Designing a minibinder against a PfkB carbohydrate kinase

How do you grip a protein surface where greasy and charged groups sit side by side? This site, on a carbohydrate kinase PfkB domain-containing protein from Lactobacillaceae, combines an exposed strand with nearby loops and a bit of helix. A binder has to cover nonpolar side chains while replacing the hydrogen bonds that the polar groups would otherwise make with water. None of these binders has been made or assayed, so all structures and outcomes are computed.

Target sequence: MSKKHVVGLGDNVVDYYQNQNVKYPGGNAVNFSVFAPKQLVDSYYVGSLAKDDDGELILNSLKNENVNTSFCNRINAKTEKTFVNIVDGDRQFIDSIRGARQLPSLDEPDLMKILDSALVVYSACHANSENAIAKLHQRGILIAYDFSEMAKYHTTEYLNQVAKNVDIAQFSLSEAKADDMERILTQCMRLNTVFVLFTNGGEPPLLFDCNQRKKYVGQVQYDSEPIDTMGAGDTFFANLVVYLLTKAKDLKNISEEDINESLTKAALAAAKTIRQKGSFGHGIKITK

Starting binder: MTPEERRALNKRLVRYLQWRGFINGTNDAVESVRATPRPDGFAVRITFKDGSVDEFLFTADSEQ

Co-folded model of the target and the binder:
């Protein structure tokens, strides 16, 4: 029996920590592909990688993490760049330079074979992937999706369009959005989402099993405030999703013990990421 | 403004820019976004692929 695999489908970016003179590969789908537990699954990243030095940084970093990049486009463009300063532990935005963002065509037959056989396909609202995940979900492919913290991706209209094509959803909420949690959950349940994860900064994550109508409170496995939380949320979600799906014969009927173990495994993985610089390392000194 | 106030305003600017699709977003006409500190906020410059530019000052009073 061949090992199962996952696919991170989305954009990519290089984050320039300007006042630290270092840059890191990143992007939600890149992070998902890297942080999926390698003892359980193989990983693919599917996106467009520019042929510039930053695109090579992302490509080489993915290869070093044993993520399969065979279905990435290599395009004559620039990699998207975000420039920040780290000030008192917080990121301060300086610049953003738009880069390669388009997704590869899903009509390529060899790519579609990999997608059809995936344990799950991950994407996020920043990737312009809404039509892609609809197509994949209609084919019976399980979809994990990050709706981020942005209110425009939490509206009734957006959820009606997108959440109907999502099996495992993540929402990042602030304290001011507590009233939205009940609305979002109710709507996702009506749209047949199976699991909904809510995160809110350093507070314990809340995982809702929509079919069994049960709430689970995850644990935060560290004692200190986050210093650099880049990639921690992606690590948590990647591990949660993979552990849920590898323990279950039926996603809609996972035991409480397995759900709690999956939450514990995800928290432990995220705690390791917080102890590393950048999302998954591979920091490179900014050249002059 | 204090360093704490500046950090909070920078986060508000990021949310505004994301909402408008100028960063991490859907406005494919955008080439770059730069935020330059000013005493009471940020001077924002948005460059578009057609070469046009939009500039404005983002302060505590600019958005609710």
């Amino acid at each position: 029996m061949s090992k199962k695999h996952v696919v991170g489908l989305g954009d990519n970016v290089v984050d320039y920590y300007q006042n630290q003179n270092v840059k890191y590969p990143g992007g939600n789908a890149v992070n998902f592909s890297v942080f999926a537990p390698k003892q359980l699954v193989d990983s693919y990243y599917v996106g467009s990688l520019a042929k510039d030095d930053d695109g090579e940084l992302i490509l080489n970093s993915l290869k070093n993490e044993n993520v399969n990049t065979s279905f990435c486009n290599r395009i004559n463009a620039k990699t998207e760049k975000t420039f920040v300063n780290i000030v008192d532990g917080d990121r301060q935005f300086i610049d953003s330079i738009r880069g390669a963002r388009q997704l590869p065509s899903l009509d390529e037959p060899d790519l579609m074979k990999i997608l059809d056989s995936a344990l799950v396909v991950y994407s996020a609202c920043h990737a312009n992937s809404e039509n892609a995940i609809a197509k994949l979900h209609q084919r019976g492919i399980l979809i994990a999706y990050d709706f981020s913290e942005m209110a425009k991706y939490h509206t009734t209209e957006y959820l009606n369009q997108v959440a109907k094509n999502v099996d495992i959803a993540q929402f990042s909420l602030s304290e001011a959005k507590a009233d939205d949690m009940e609305r979002i959950l109710t709507q996702c349940m009506r749209l047949n989402t199976v699991f909904v994860l809510f995160t809110n900064g350093g507070e314990p994550p809340l995982l809702f099993d929509c079919n069994q109508r049960k709430k689970y409170v995850g644990q935060v496995q560290y004692d200190s405030e986050p210093i650099d939380t880049m990639g921690a949320g992606d690590t948590f979600f990647a591990n949660l999703v993979v552990y849920l799906l590898t323990k279950a014969k039926d996603l809609k009927n996972i035991s409480e013990e397995d759900i709690n173990e999956s939450l514990t495994k995800a928290a432990l993985a995220a705690a390791k990421t917080i102890r590393q610089k950048g999302s998954f390392g591979h920091g490179i000194k900014i050249t002059k | 403004m204090t360093p704490e106030e500046r950090r909070a305003l920078n986060k508000r600017l990021v949310r505004y820019l994301q909402w408008r699709g100028f960063i991490n977003g859907t406005n494919d006409a955008v080439e770059s976004v730069r935020a330059t500190p000013r005493p009471d906020g940020f001077a924002v410059r948005i460059t578009f692929k057609d070469g046009s530019v939009d500039e404005f000052l983002f302060t505590a009073d600019s958005e609710q």

In the starting model, the binder's first helix lies against target F93, M150 and K152. The following loop hydrogen-bonds to target R98, and the first strand pairs with the target backbone at I94, S96 and R98. Each step makes substitutions in the binder and is compared with the parent sequence, meaning the best design so far.

1. N24->Y leaves the modelled interaction about as strong as before. In the binder loop, N24 packs against target H126 and makes a backbone hydrogen bond to it. The tyrosine only grazes target E80, R101 and H126, and binder F22 loses its backbone hydrogen bond to target R98. These losses cost little, which suggests that the asparagine is no essential anchor. The parent sequence stays as it is.

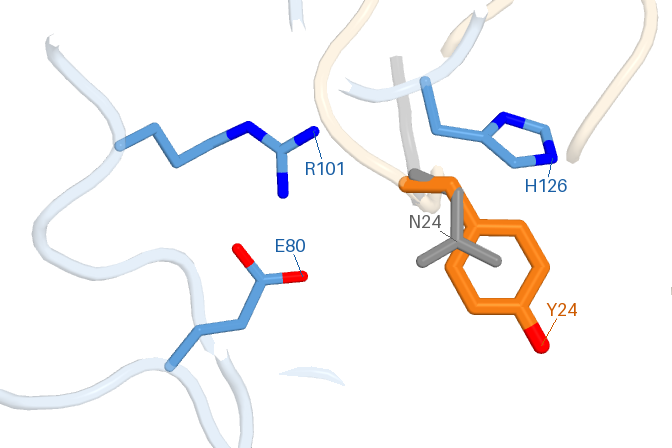
N24->Y near target E80, R101 and H126, with the old side chain in gray, the new one in orange and the target residues in blue. Only one of the repeated predictions is pictured each time, with dashes for its possible hydrogen bonds; the discussion ignores those that don't recur across predictions.

2. R7->K makes no appreciable difference to predicted binding. Early in the binder helix, R7 forms a salt bridge with target D88, whereas lysine packs against target D90 and pairs with that carboxylate instead. Trading one exposed ion pair for another seems an even exchange, so R7 remains.

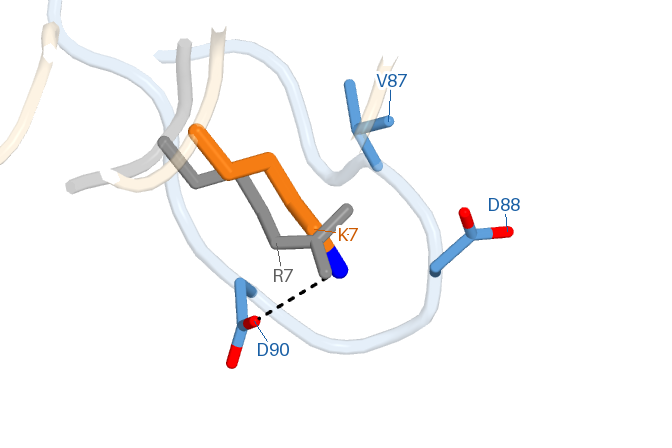
R7->K with target V87, D88 and D90.

3. With G21->A, the design is far less likely to bind, by the model. G21 sits in the loop after the helix and makes a backbone hydrogen bond to target R98. The variant has no reliable docked structure to inspect. Glycine can adopt backbone angles that are costly for other residues, so even a methyl group may disturb this turn. The glycine is kept.

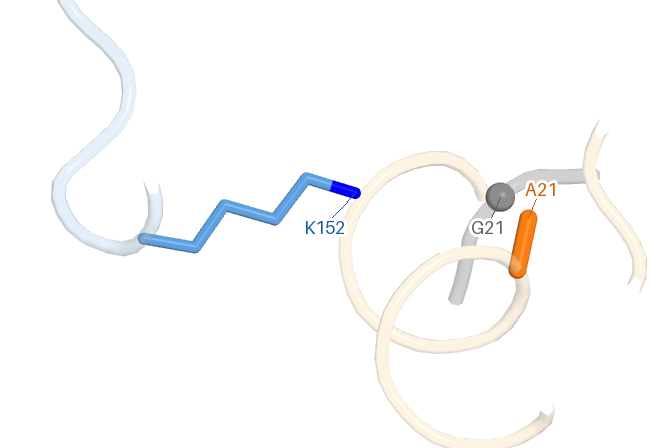
G21->A laid onto the parent's pose, with target K152.

4. R34->Y is predicted to destabilize the complex severely, and it is dropped. R34, on the binder's first strand, packs against target D95, while the tyrosine variant cannot be placed with confidence. A flexible, positive side chain plausibly suits an acidic neighbour better than a rigid ring does, although the parent shows no salt bridge here.

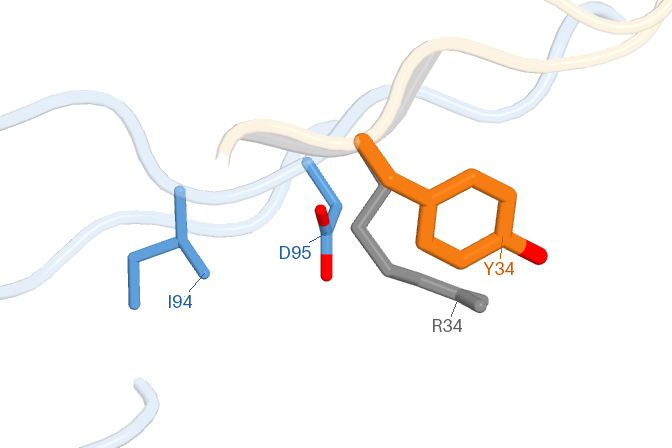
R34->Y beside target I94 and D95.

5. I23->W is predicted to weaken binding greatly. From the binder loop, I23 rests against target F93 and S96. With tryptophan, the model finds no dependable binding arrangement. Both residues are hydrophobic, so the likely problem is that the indole is too large for the space. Isoleucine stays.

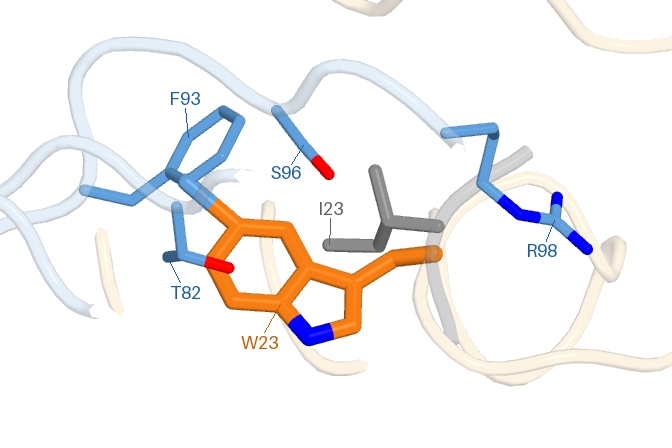
I23->W among target T82, F93, S96 and R98.

6. After V30->E, the modelled interaction gets weaker. Loop residue V30 only brushes target R98, while glutamate packs against it and forms a salt bridge. Binder G25 also gains a backbone hydrogen bond to that arginine, but G21 and F22 lose theirs. The new ion pair apparently fails to pay for disrupting the loop's existing hold, and it is not carried forward.

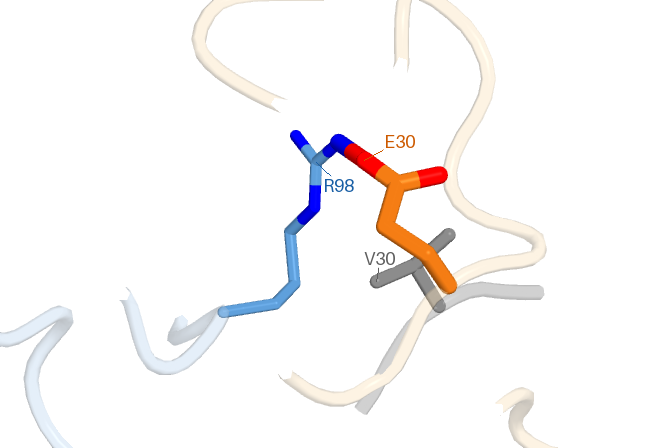
V30->E next to target R98.

7. R15->H/Q18->E is predicted to stabilize the complex. Both positions are on the binder helix. R15 hardly reaches target M150, but H15 packs against it. E18 preserves the glutamine's packing on M150 and its backbone hydrogen bond to target K152, though it brings a negative charge close to target E149. Binder R7 also picks up contact with target Q92. Better coverage of the methionine may outweigh the repulsion, but neither substitution can be credited alone. This variant becomes the parent sequence.

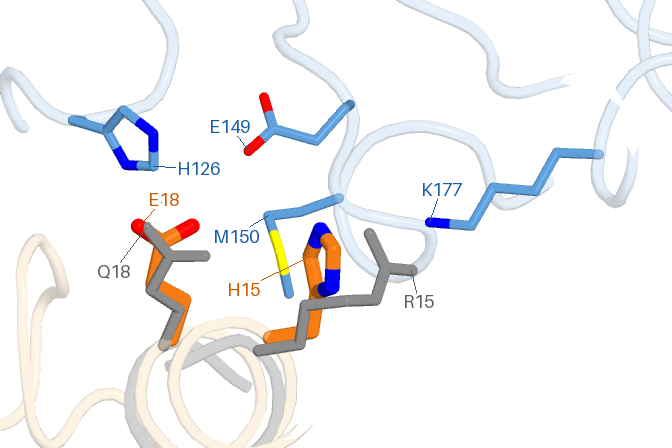
R15->H/Q18->E with target H126, E149, M150 and K177.

8. N27->D/V33->N makes binding less likely, according to the model. In the loop, D27 keeps the asparagine's backbone hydrogen bond to target R98. On the strand, N33 retains the backbone pairing with target S96 and adds a hydrogen bond to it, but gives up the valine's packing on target F93. Binder I23 loses contact with F93 too, W19 loses its backbone hydrogen bond to target K152, and E18 is no longer close to target E149. Uncovering the phenylalanine is a plausible cause, though the two substitutions are not separated. Neither is kept.

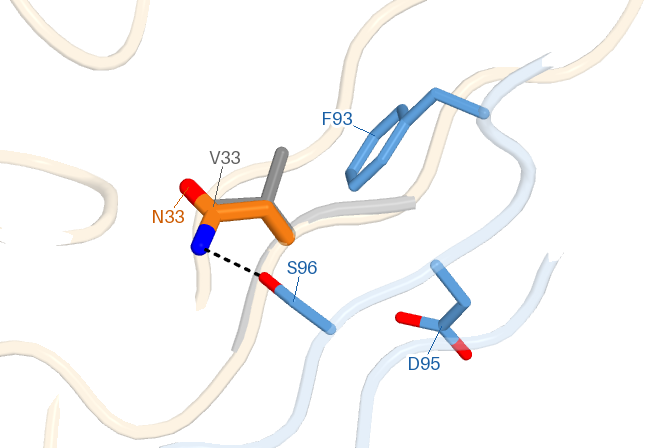
V33->N with target F93, D95 and S96.

9. The modelled interaction gets much weaker with E18->F. On the helix, E18 packs against target M150 and makes a backbone hydrogen bond to K152, close to E149. Phenylalanine would remove the charge repulsion, yet the variant has no trustworthy placement on the target. The ring may be too bulky or too nonpolar for this spot, and E18 is retained.

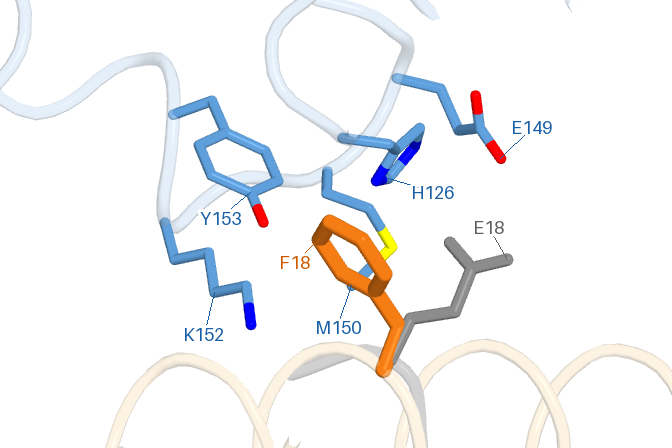
E18->F laid onto the parent's pose, with target H126, E149, M150, K152 and Y153.

10. H15->V/F22->I is predicted to weaken binding, so the parent sequence stands. V15 on the helix still packs against target M150, and I22 in the loop still makes the backbone hydrogen bond to target R98. Binder R7 even gains contact with target V87, as does binder V33 with target S96. These contacts do not explain the decline.

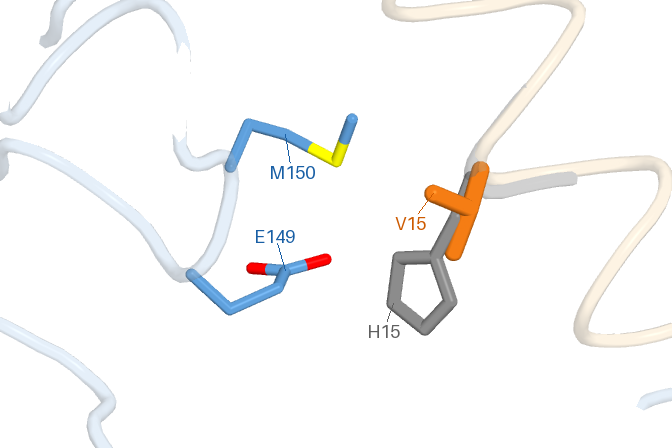
H15->V with target E149 and M150.

11. For E18->Y/D28->R, the model makes binding far less likely. In the parent, helix residue E18 contacts target M150 and K152, and loop residue D28 lightly touches target R98. The variant yields no convincing complex and is set aside. An aromatic ring at position 18 is suspect, given step 9, but placing an arginine near target R98 could contribute as well.

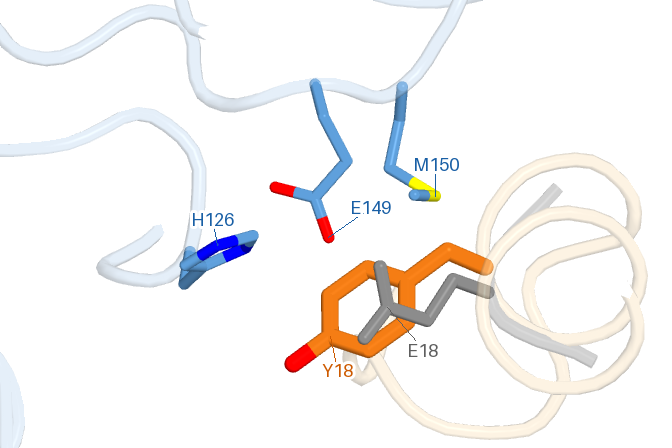
E18->Y with target H126, E149 and M150.

12. R7->M is predicted to strengthen binding. In the current parent, this helix arginine packs against target Q92 and no longer has its original salt bridge. Methionine spreads across target V87, D90, R91 and Q92. Its flexible, uncharged side chain probably fits the valine and the nonpolar portions of the polar residues better than arginine does. M7 joins the parent sequence.

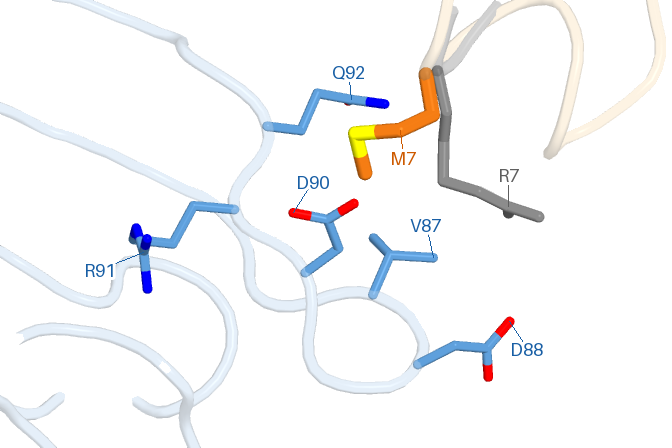
R7->M with target V87, D88, D90, R91 and Q92.

13. With W19->E, the modelled interaction gets stronger. At the end of the binder helix, the parent's W19 packs against target K152. Glutamate instead packs against target M150 and A151 and hydrogen-bonds to the backbone of A151 and K152, while binder L17 loses contact with target F93. A carboxylate is well suited to accepting hydrogen bonds from exposed backbone amides, which may account for the gain. E19 is carried forward.

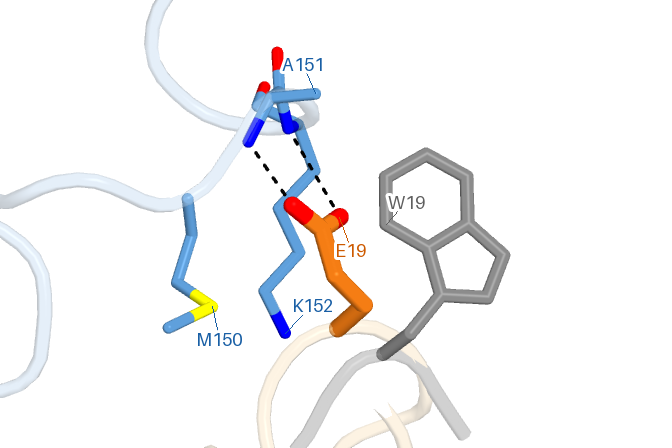
W19->E with target M150, A151 and K152.

14. M7->R/E18->Q, which restores both helix positions to their starting residues, is predicted to destabilize the complex. Arginine touches only target V87, losing the methionine's packing on D90, R91 and Q92. Q18 keeps the packing on target M150 and the backbone hydrogen bond to K152, without the repulsion from E149. Step 12 points to the loss of methionine as a likely cause, while the separate effect of Q18 remains unknown. The parent sequence is unchanged.

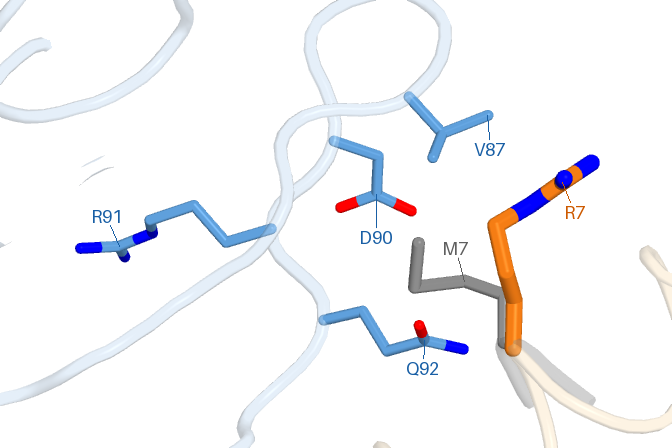
M7->R with target V87, D90, R91 and Q92.

The best design overall comes from step 13 and carries R7->M/R15->H/Q18->E/W19->E. Its interface is modelled with confidence, and it is predicted to bind much more strongly than the starting binder.

Final binder: MTPEERMALNKRLVHYLEERGFINGTNDAVESVRATPRPDGFAVRITFKDGSVDEFLFTADSEQ

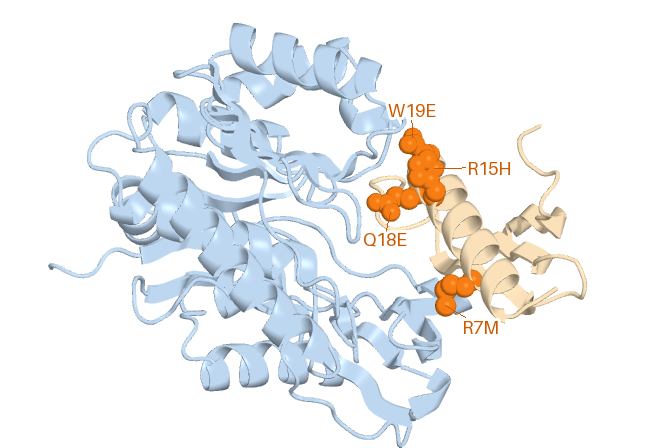
The whole final complex, with the target in pale blue, the binder in pale orange and the side chains that differ from the start as orange spheres.

So what does this target want? The predictions favor a binder that pairs its backbone with the target strand through E31, V33 and A35, and surrounds target F93 with N10 and the compact hydrophobic residues V14, I23, V33 and A35. Along the helix, they favor a flexible nonpolar side chain at position 7, next to binder K11 and its salt bridge with target D90. At position 19 they favor a carboxylate that reaches the target backbone at A151 and K152. H15 and E18 against target M150 are favored as a pair, with their individual contributions unresolved.

The predictions also favor keeping G21, R34 and the loop's backbone hydrogen bonds to target R98. They argue against aromatic replacements at binder positions 18, 23 and 34, and against adding a salt bridge or hydrogen bond at the expense of the loop's hold on target R98 or the packing around F93.